Q: The target is a response regulator receiver domain-containing protein from Streptomyces sp. Ag82_O1-15: MTATSPEGHTGLLRPEGSPVRVLIVEDEPAMAELLSTALGYEGWQTRSVGDAGTAIQAACEFGPDVVVLDMMLPHLDGPTVLRKLRTDLPGVPLLVLSATAKEDVEDRIAGLLRGEDD

The starting minibinder is: MKFNKKELEEVLREIIRLLAKSPSRENFEFMSLFLNSVKFVMENPEKEEEEIKLFKEYIKKAKQ

Predicted complex (target, then binder):
């Protein structure tokens, strides 16, 4: 069902103009609120869960078009959760957050500014 | 956490708009990088201005 061309809405799955749905897996309230507020201003629908153990169930119930997954959650078996999400939600972009955002982030941005492909 | 939430929110909204218009792998990666930078800034608020400047430069280039 990902074959439908976007009409001003990226490659996301909502050709009928329904809000893009974003599942936020994040236990830090300030981060979850920032995401929910910014996405909501742009007309996208959000649902937050603070526990990796419920993320798979929430994904099934919510049917997200995009998932933000914080790999730093307590008791997270990140590779297992990531793999299950890719299996259960094929083609849904996963935006993965990790603890190593310092100089690695700056290097990646510098590469993007230089026009390097990934 | 002594970061400027309002400015981070403004940058995030620009990135969301960029992604909505151009859903490339590059733009999804850019959003992921920004979200990771936000978590870094929450732990290192004195770095906020420097980090935001980098993302604003990319957004300007992407909008031209």
């Amino acid at each position: 069902m990902t074959a439908t061309s976007p009409e001003g809405h990226t490659g996301l799955l909502r050709p009928e103009g329904s809000p893009v749905r974003v599942l936020i897996v994040e236990d830090e309230p300030a981060m979850a609120e920032l995401l929910s507020t910014a996405l909501g201003y742009e007309g996208w629908q959000t649902r937050s869960v603070g526990d990796a153990g419920t993320a798979i169930q929430a994904a099934c119930e919510f049917g997200p078009d995009v998932v933000v997954l914080d790999m730093m959650l307590p008791h997270l078996d990140g590779p297992t959760v990531l793999r299950k999400l890719r299996t259960d939600l094929p083609g849904v972009p996963l935006l993965v957050l990790s603890a190593t955002a310092k100089e690695d982030v700056e290097d990646r941005i510098a590469g993007l500014l230089r026009g390097e492909d990934d | 956490m002594k970061f400027n939430k309002k400015e981070l929110e403004e940058v995030l909204r620009e990135i969301i708009r960029l992604l909505a218009k151009s859903p490339s792998r590059e733009n999804f990666e850019f959003m992921s990088l920004f979200l990771n930078s936000v978590k870094f800034v929450m732990e290192n608020p004195e770095k906020e201005e420097e980090e935001i400047k980098l993302f604003k430069e990319y957004i300007k280039k992407a909008k031209q």

A: Every structure and binding effect discussed here is computed, not measured.

Q: Should the replacements F28Y, E29W, M42W and Y58M go into the affinity-maturation round?

A: No; they are predicted to undermine binding severely. In the parent sequence, F28 lies against target L12, V66, P93 and L95, M42 against target A30 and M31, and Y58 against target L112 and L113. E29 sits near the like-charged target D118. The mutant has no reliable pose, so the loss cannot be traced to one replacement.

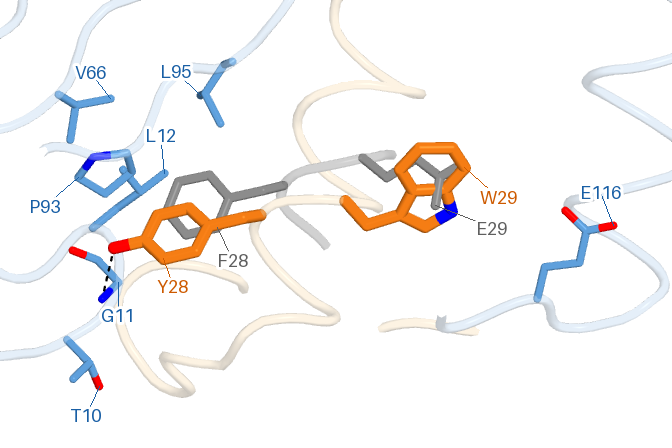
F28Y and E29W near target L12, V66, P93 and L95, with old side chains gray, new ones orange and target residues blue. Each close-up shows one of several predicted models, with close polar atoms joined by dashes; only those that persist from model to model count as bonds in the text.

Q: Tell me plainly whether L35H, V38I, F55H and E57D help or harm binding.

A: They harm predicted binding greatly, leaving the placement uncertain. Binder L35 normally nestles among target M31, L35, V68 and L97, V38 meets target M31 and L34, and F55 covers target I109. E57 only grazes the target. Polar histidines may suit these greasy surfaces poorly, though neither is tested alone.

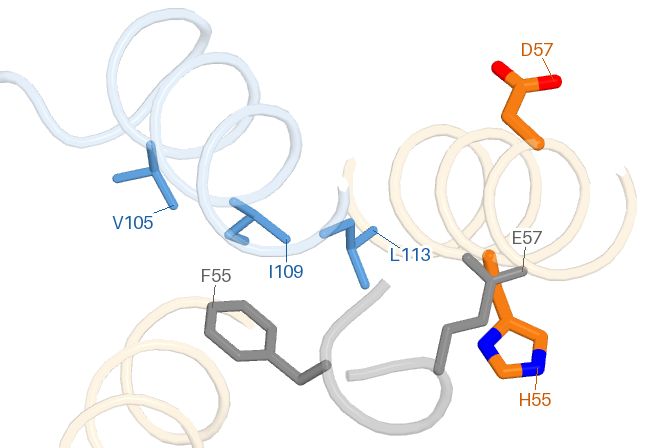
F55H and E57D, laid onto the parent's pose, with target V105, I109 and L113.

Q: Would K5L, R13Y, A20T and L54M be a gain or a loss?

A: A large predicted loss. Leucine at 5 gives up the salt bridge to target E33. Tyrosine at 13 stays against target Y41 but swaps a salt bridge with target E42 for a hydrogen bond. Position 20 loses its backbone hydrogen bond to target T10, and M54 keeps target E106 but leaves I109. Several small losses may be adding up.

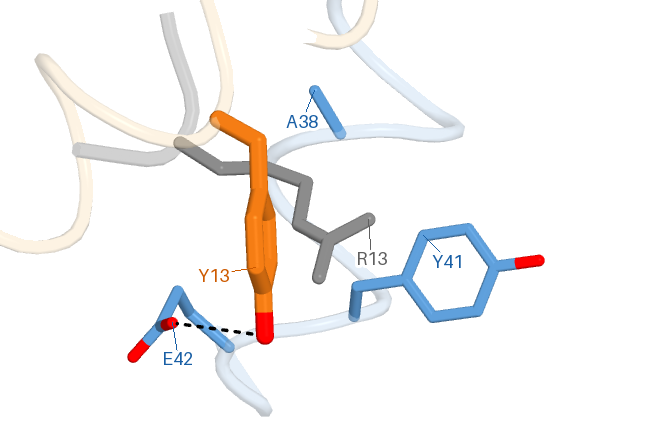
R13Y with target A38, Y41 and E42.

Q: Do L12R, E29Q, E51P and E57Q belong in affinity maturation?

A: No; modelled binding falls sharply, and no dependable pose emerges. Binder L12 rests on target L34, L35 and A38, an awkward place to bury a charge. Positions 29 and 51 shed acids that sit near target acids, but proline could disrupt the third helix. These explanations remain guesses.

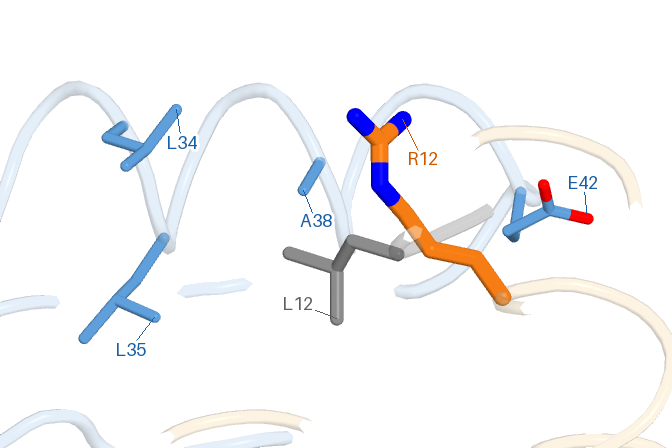
L12R with target L34, L35, A38 and E42.

Q: Do E9M, P23K, N36H and E57I help or harm?

A: They do heavy harm in the prediction. In the parent sequence, E9 touches target L34 and T37, the loop residue P23 touches target T10 and G11, and N36 hydrogen-bonds to the backbone of target S98. The mutant cannot be placed with confidence, so which contacts survive is unknown.

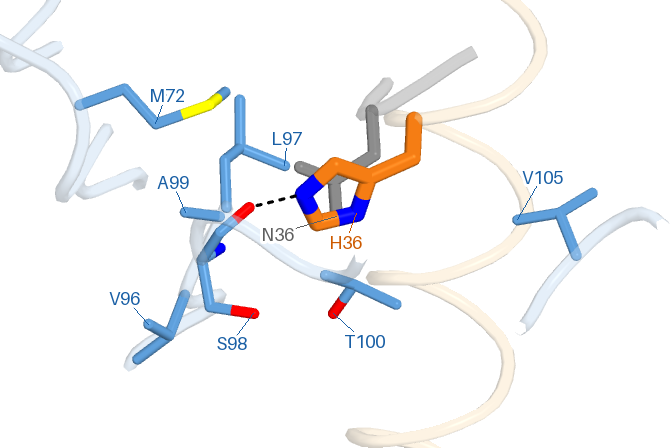
N36H with target V96, L97, S98 and T100.

Q: Is L19R alone a gain or a loss?

A: A large predicted loss. L19, in the first helix, merely brushes target T10, and arginine finds no lasting partner. Elsewhere, binder I16, P23 and V38 lose contact with target W44, T10 and L34 respectively, while A20 reaches target W44 and S32 bonds to the backbone of target V96. The long, charged side chain may shift how the binder sits, although its own contacts explain little.

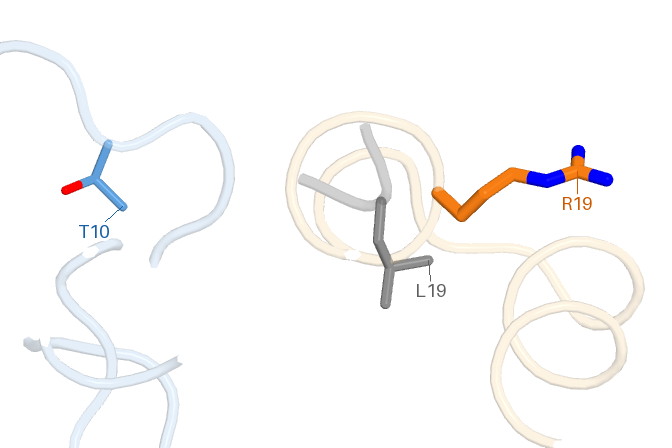
L19R with target T10.

Q: Should K5R, E9Y, L12M and R13Y go forward?

A: No; they are expected to weaken binding drastically. They rework the face of the first helix that runs along target L34, T37, A38 and Y41, with salt bridges from K5 to target E33 and from R13 to target E42. The added bulk may not fit, but there is no trustworthy pose to confirm that.

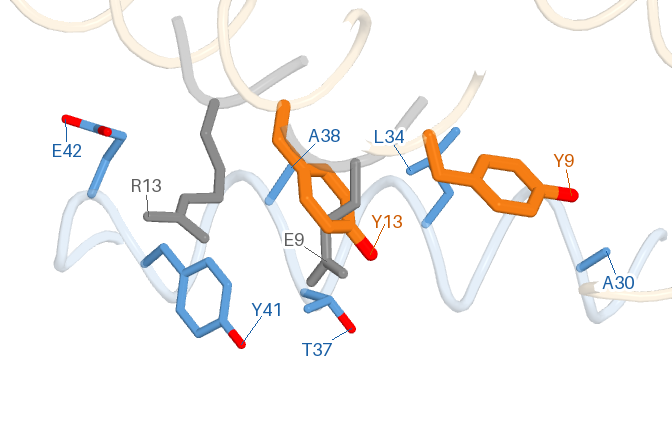
R13Y and E9Y with target L34, T37, A38, Y41 and E42.

Q: Plainly, do I16Y, R17L, P23L and F40N help or harm?

A: They harm computed binding badly, again with no settled pose. I16 normally fits against target A38, L39, E42 and W44, where tyrosine may be too large. Leucine cannot keep R17's salt bridge to target E42. The replacements also alter P23's loop and remove F40's ring from target K102, so the cause stays open.

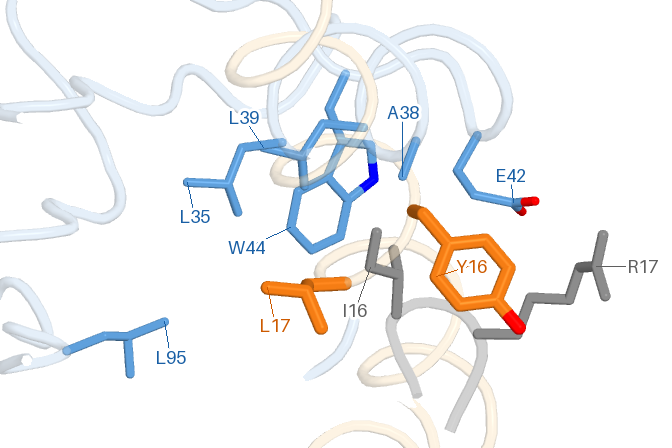
I16Y and R17L, laid onto the parent's pose, with target A38, L39, E42 and W44.

Q: Would S32E be a gain or a loss?

A: A predicted gain. Serine, in the second helix, hardly reaches the target strand carrying L95, V96 and L97. Glutamate lies against target L95 and V96 and hydrogen-bonds to the V96 backbone. Its extra length probably lets it supply both packing and a polar anchor. This mutant becomes the parent sequence.

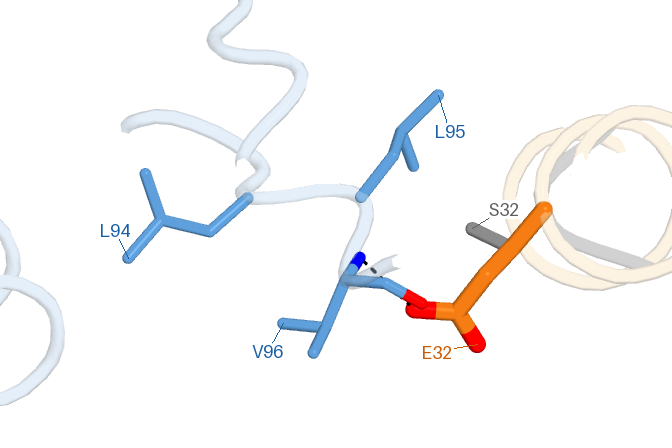
S32E with target L94, L95 and V96.

Q: Should K47E go into the maturation round?

A: It is optional; predicted binding is about the same. K47, in the third helix, has no stable target contact, whereas glutamate pairs with target K102. Binder E29 also picks up a salt bridge to target R108. Such pairs may earn little because water competes for the charges. The parent sequence stays.

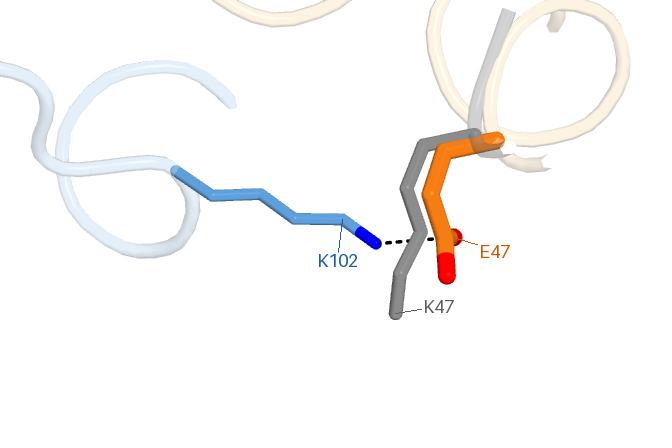
K47E with target K102.

Q: Do I16A, L19V, F28W and E51F help or harm?

A: They help, according to the prediction. Tryptophan at 28 keeps target V66, P93 and L95, trades target L13 for L12, and adds target W44. V19 now rests on that W44, which leucine only skimmed. A16 retains target E42 and W44 but releases A38 and L39. F51 spreads over target V105, E106 and I109, where glutamate made little contact.

Smaller side chains may make room for the larger ring around target W44, while F51 covers more nonpolar surface. No replacement can be credited separately, and all four enter the parent sequence.

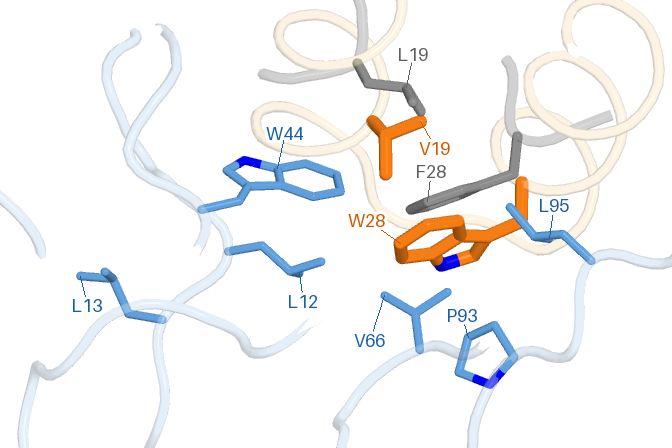
F28W and L19V with target W44, V66, P93 and L95.

Q: Are E9D, R17W, E32D and L35Y a gain or a loss?

A: A steep predicted loss, with no convincing pose. Aspartate shortens the reach of E9 toward target T37 and A38, and of E32 toward the backbone of target V96. Tryptophan removes R17's charge pairing with target E42, and tyrosine may crowd the site formed by target M31, L35 and V68. Any of these could contribute.

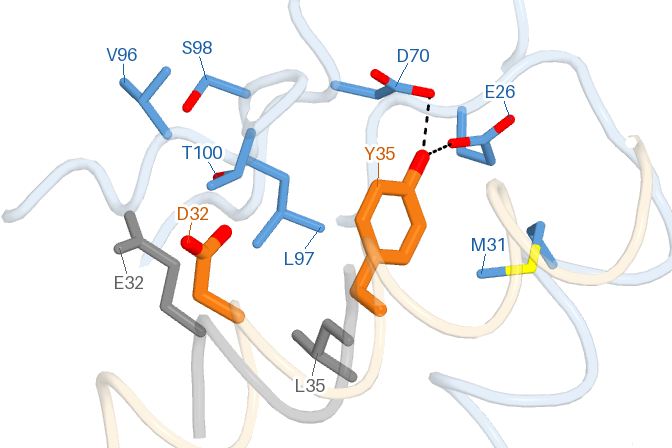
L35Y and E32D with target M31, D70, V96 and L97.

Q: Is R13W one for affinity maturation?

A: Optional; modelled binding seems unaffected. Arginine touches target A38, Y41 and E42, forming a salt bridge with E42. Tryptophan keeps Y41 and hydrogen-bonds to E42, while binder R17 also loses its bridge to that residue. Aromatic packing may compensate for the lost charge pairing. R13 is retained.

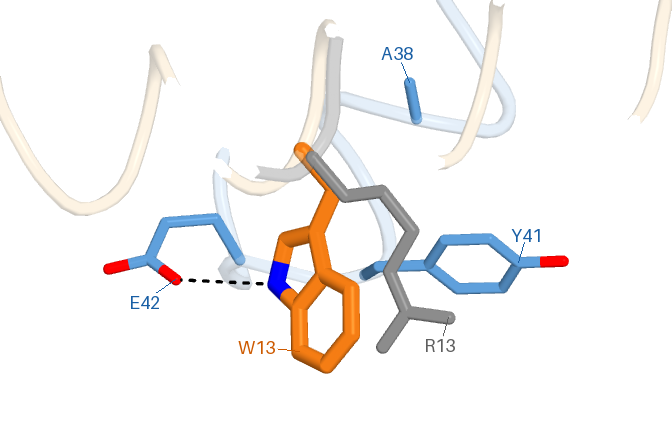
R13W with target A38, Y41 and E42.

Q: Tell me whether L12F, V19L, L54Q and E57K help or harm.

A: They harm predicted binding considerably. F12 adds target L34 to leucine's contacts with target L35, A38 and L39. L19 still meets target W44, and Q54 still meets target I109 and L113, but K57 lets go of L113. Binder L8, E9 and M31 lose target L34, T37 and W44 respectively. Extra bulk may displace the first helix, and polar glutamine may suit its nonpolar neighbours poorly.

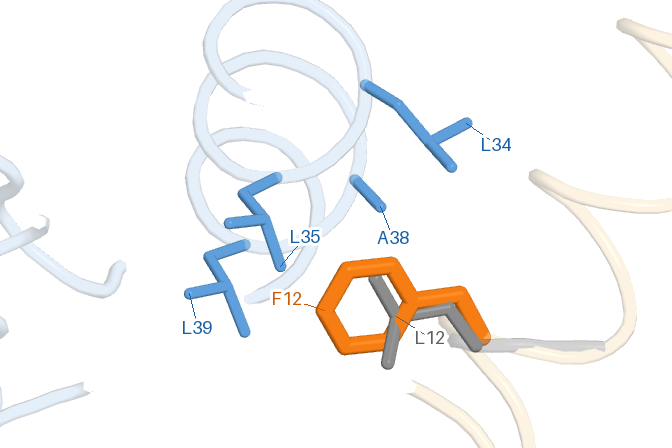
L12F with target L34, L35, A38 and L39.

Q: Would N36H by itself be a gain or a loss?

A: Neither one, in the prediction. Asparagine hydrogen-bonds to the backbone of target V96 and S98. Histidine keeps the S98 bond and the packing on target L97 and A101, and adds target K102. Both it and binder E32 lose their bonds to V96, though E32 pairs with target R108. The exchanges seem to balance, and N36 stays.

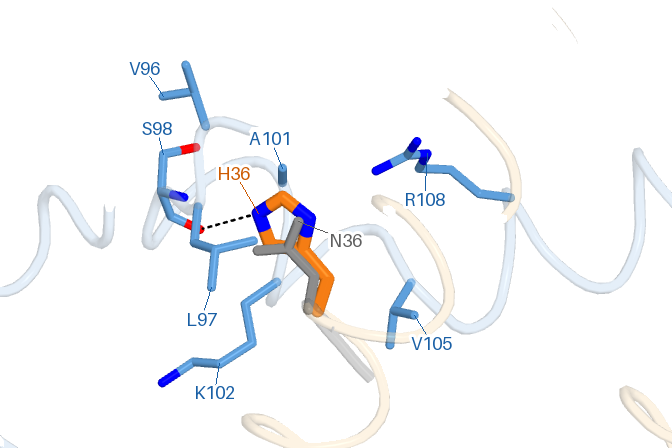
N36H with target V96, L97, S98, A101 and K102.

Q: Should K5A, A20S, L54M and E57G go into maturation?

A: They are optional; computed binding hardly moves. A5 forfeits the salt bridge to target E33, while S20 gains a hydrogen bond to target W44. M54 keeps target I109 and trades L113 for E106, and G57 largely withdraws from target L113. These contacts may be minor, or their changes may cancel. The parent sequence is unchanged.

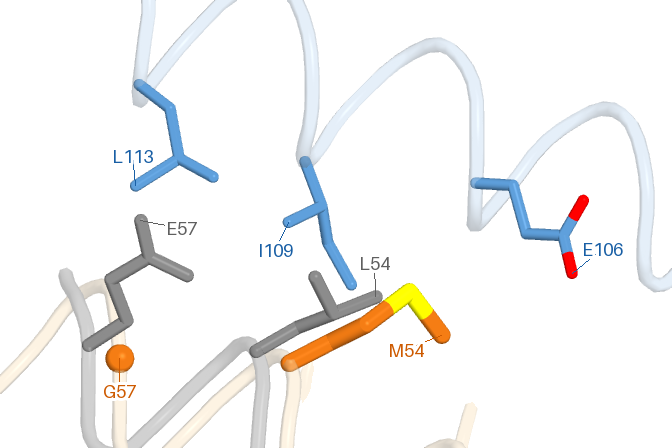
L54M and E57G with target E106, I109 and L113.

Q: Do E9I, K47E, E50K and Y58L help or harm?

A: They are predicted to help. Isoleucine at 9 keeps target T37 and A38 and adds Y41, plausibly a better match for that largely nonpolar surface. L58 reaches target I109, L112 and L113, where tyrosine rested only on L112. K50 turns a repulsion with target E106 into a salt bridge, while E47 does the reverse. The benefit belongs to the set, which is carried into the parent sequence.

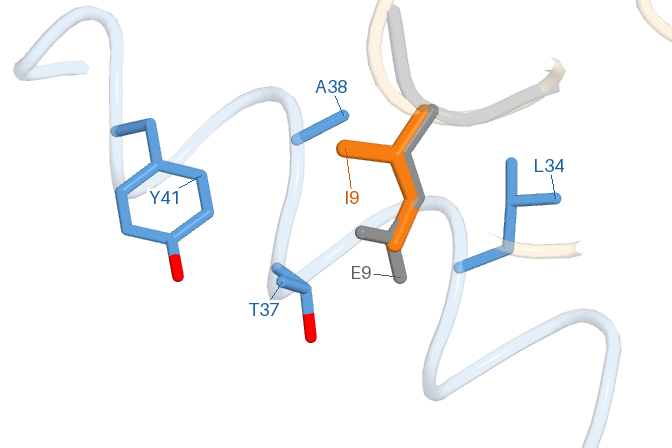
E9I with target L34, T37, A38 and Y41.

Q: Would A20L, N36M, E43Q and K61H be a gain or a loss?

A: A predicted loss. Methionine at 36 still touches target L97 but lacks asparagine's hydrogen bonds to the backbone of target V96 and S98. Q43 gives up a salt bridge to target K102, although binder E47 gains one. Positions 20 and 61 make only glancing contact before and after. Lost polar anchoring is a plausible cause, and the parent sequence stands.

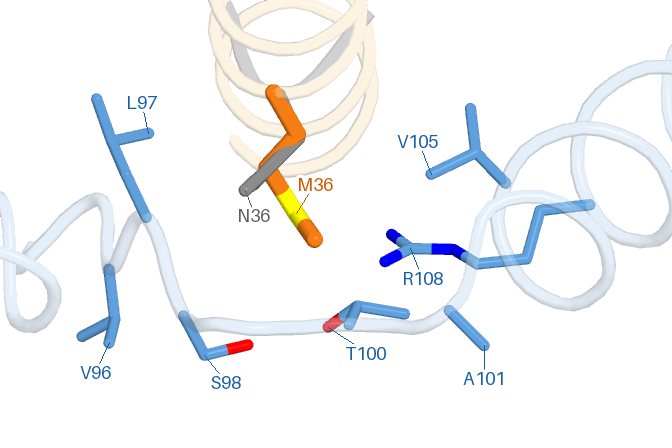
N36M with target V96, L97, S98, T100 and A101.

Q: Which design is best overall?

A: The one carrying E9I, I16A, L19V, F28W, S32E, K47E, E50K, E51F and Y58L, which has a confidently modelled interface and is predicted to bind far better than the start: MKFNKKELIEVLREIARLVAKSPSRENWEFMELFLNSVKFVMENPEEEEKFIKLFKELIKKAKQ

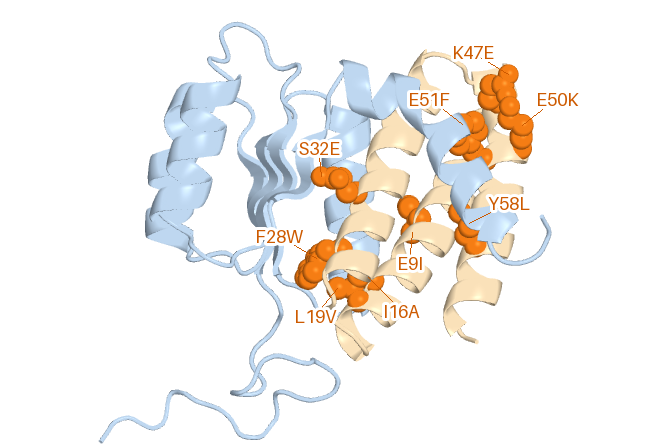
The whole final complex, with the target pale blue, the binder pale orange and side chains that differ from the start as orange spheres.

Q: What does this target want from a binder?

A: The predictions favor close nonpolar packing from all three binder helices. In the first, I9 and L12 cover the target helix around A38, while small A16 and V19 meet target W44. In the second, a large aromatic at 28 spans target W44, V66, P93 and L95, and leucine at 35 fits against target M31, L35 and V68. In the third, F51, L54, F55 and L58 gather around target I109. Much of this support comes from grouped replacements.

They also favor polar side chains that reach the target backbone. Glutamate at 32, bonded to target V96, is the only replacement predicted to improve binding by itself. Position 36 accepts asparagine or histidine, both bonded to target S98. Binder K39 pairs with target E26 and D70, R13 and R17 with target E42, and K50 with target E106. Yet tryptophan is tolerated at 13, and an added salt bridge does not guarantee a predicted gain.

The clearest thing to avoid is arginine at 19. With less certainty, the predictions argue against charge or extra bulk at 12, histidine or tyrosine at 35, proline in the third helix, and removing the hydrogen-bonding side chain at 36.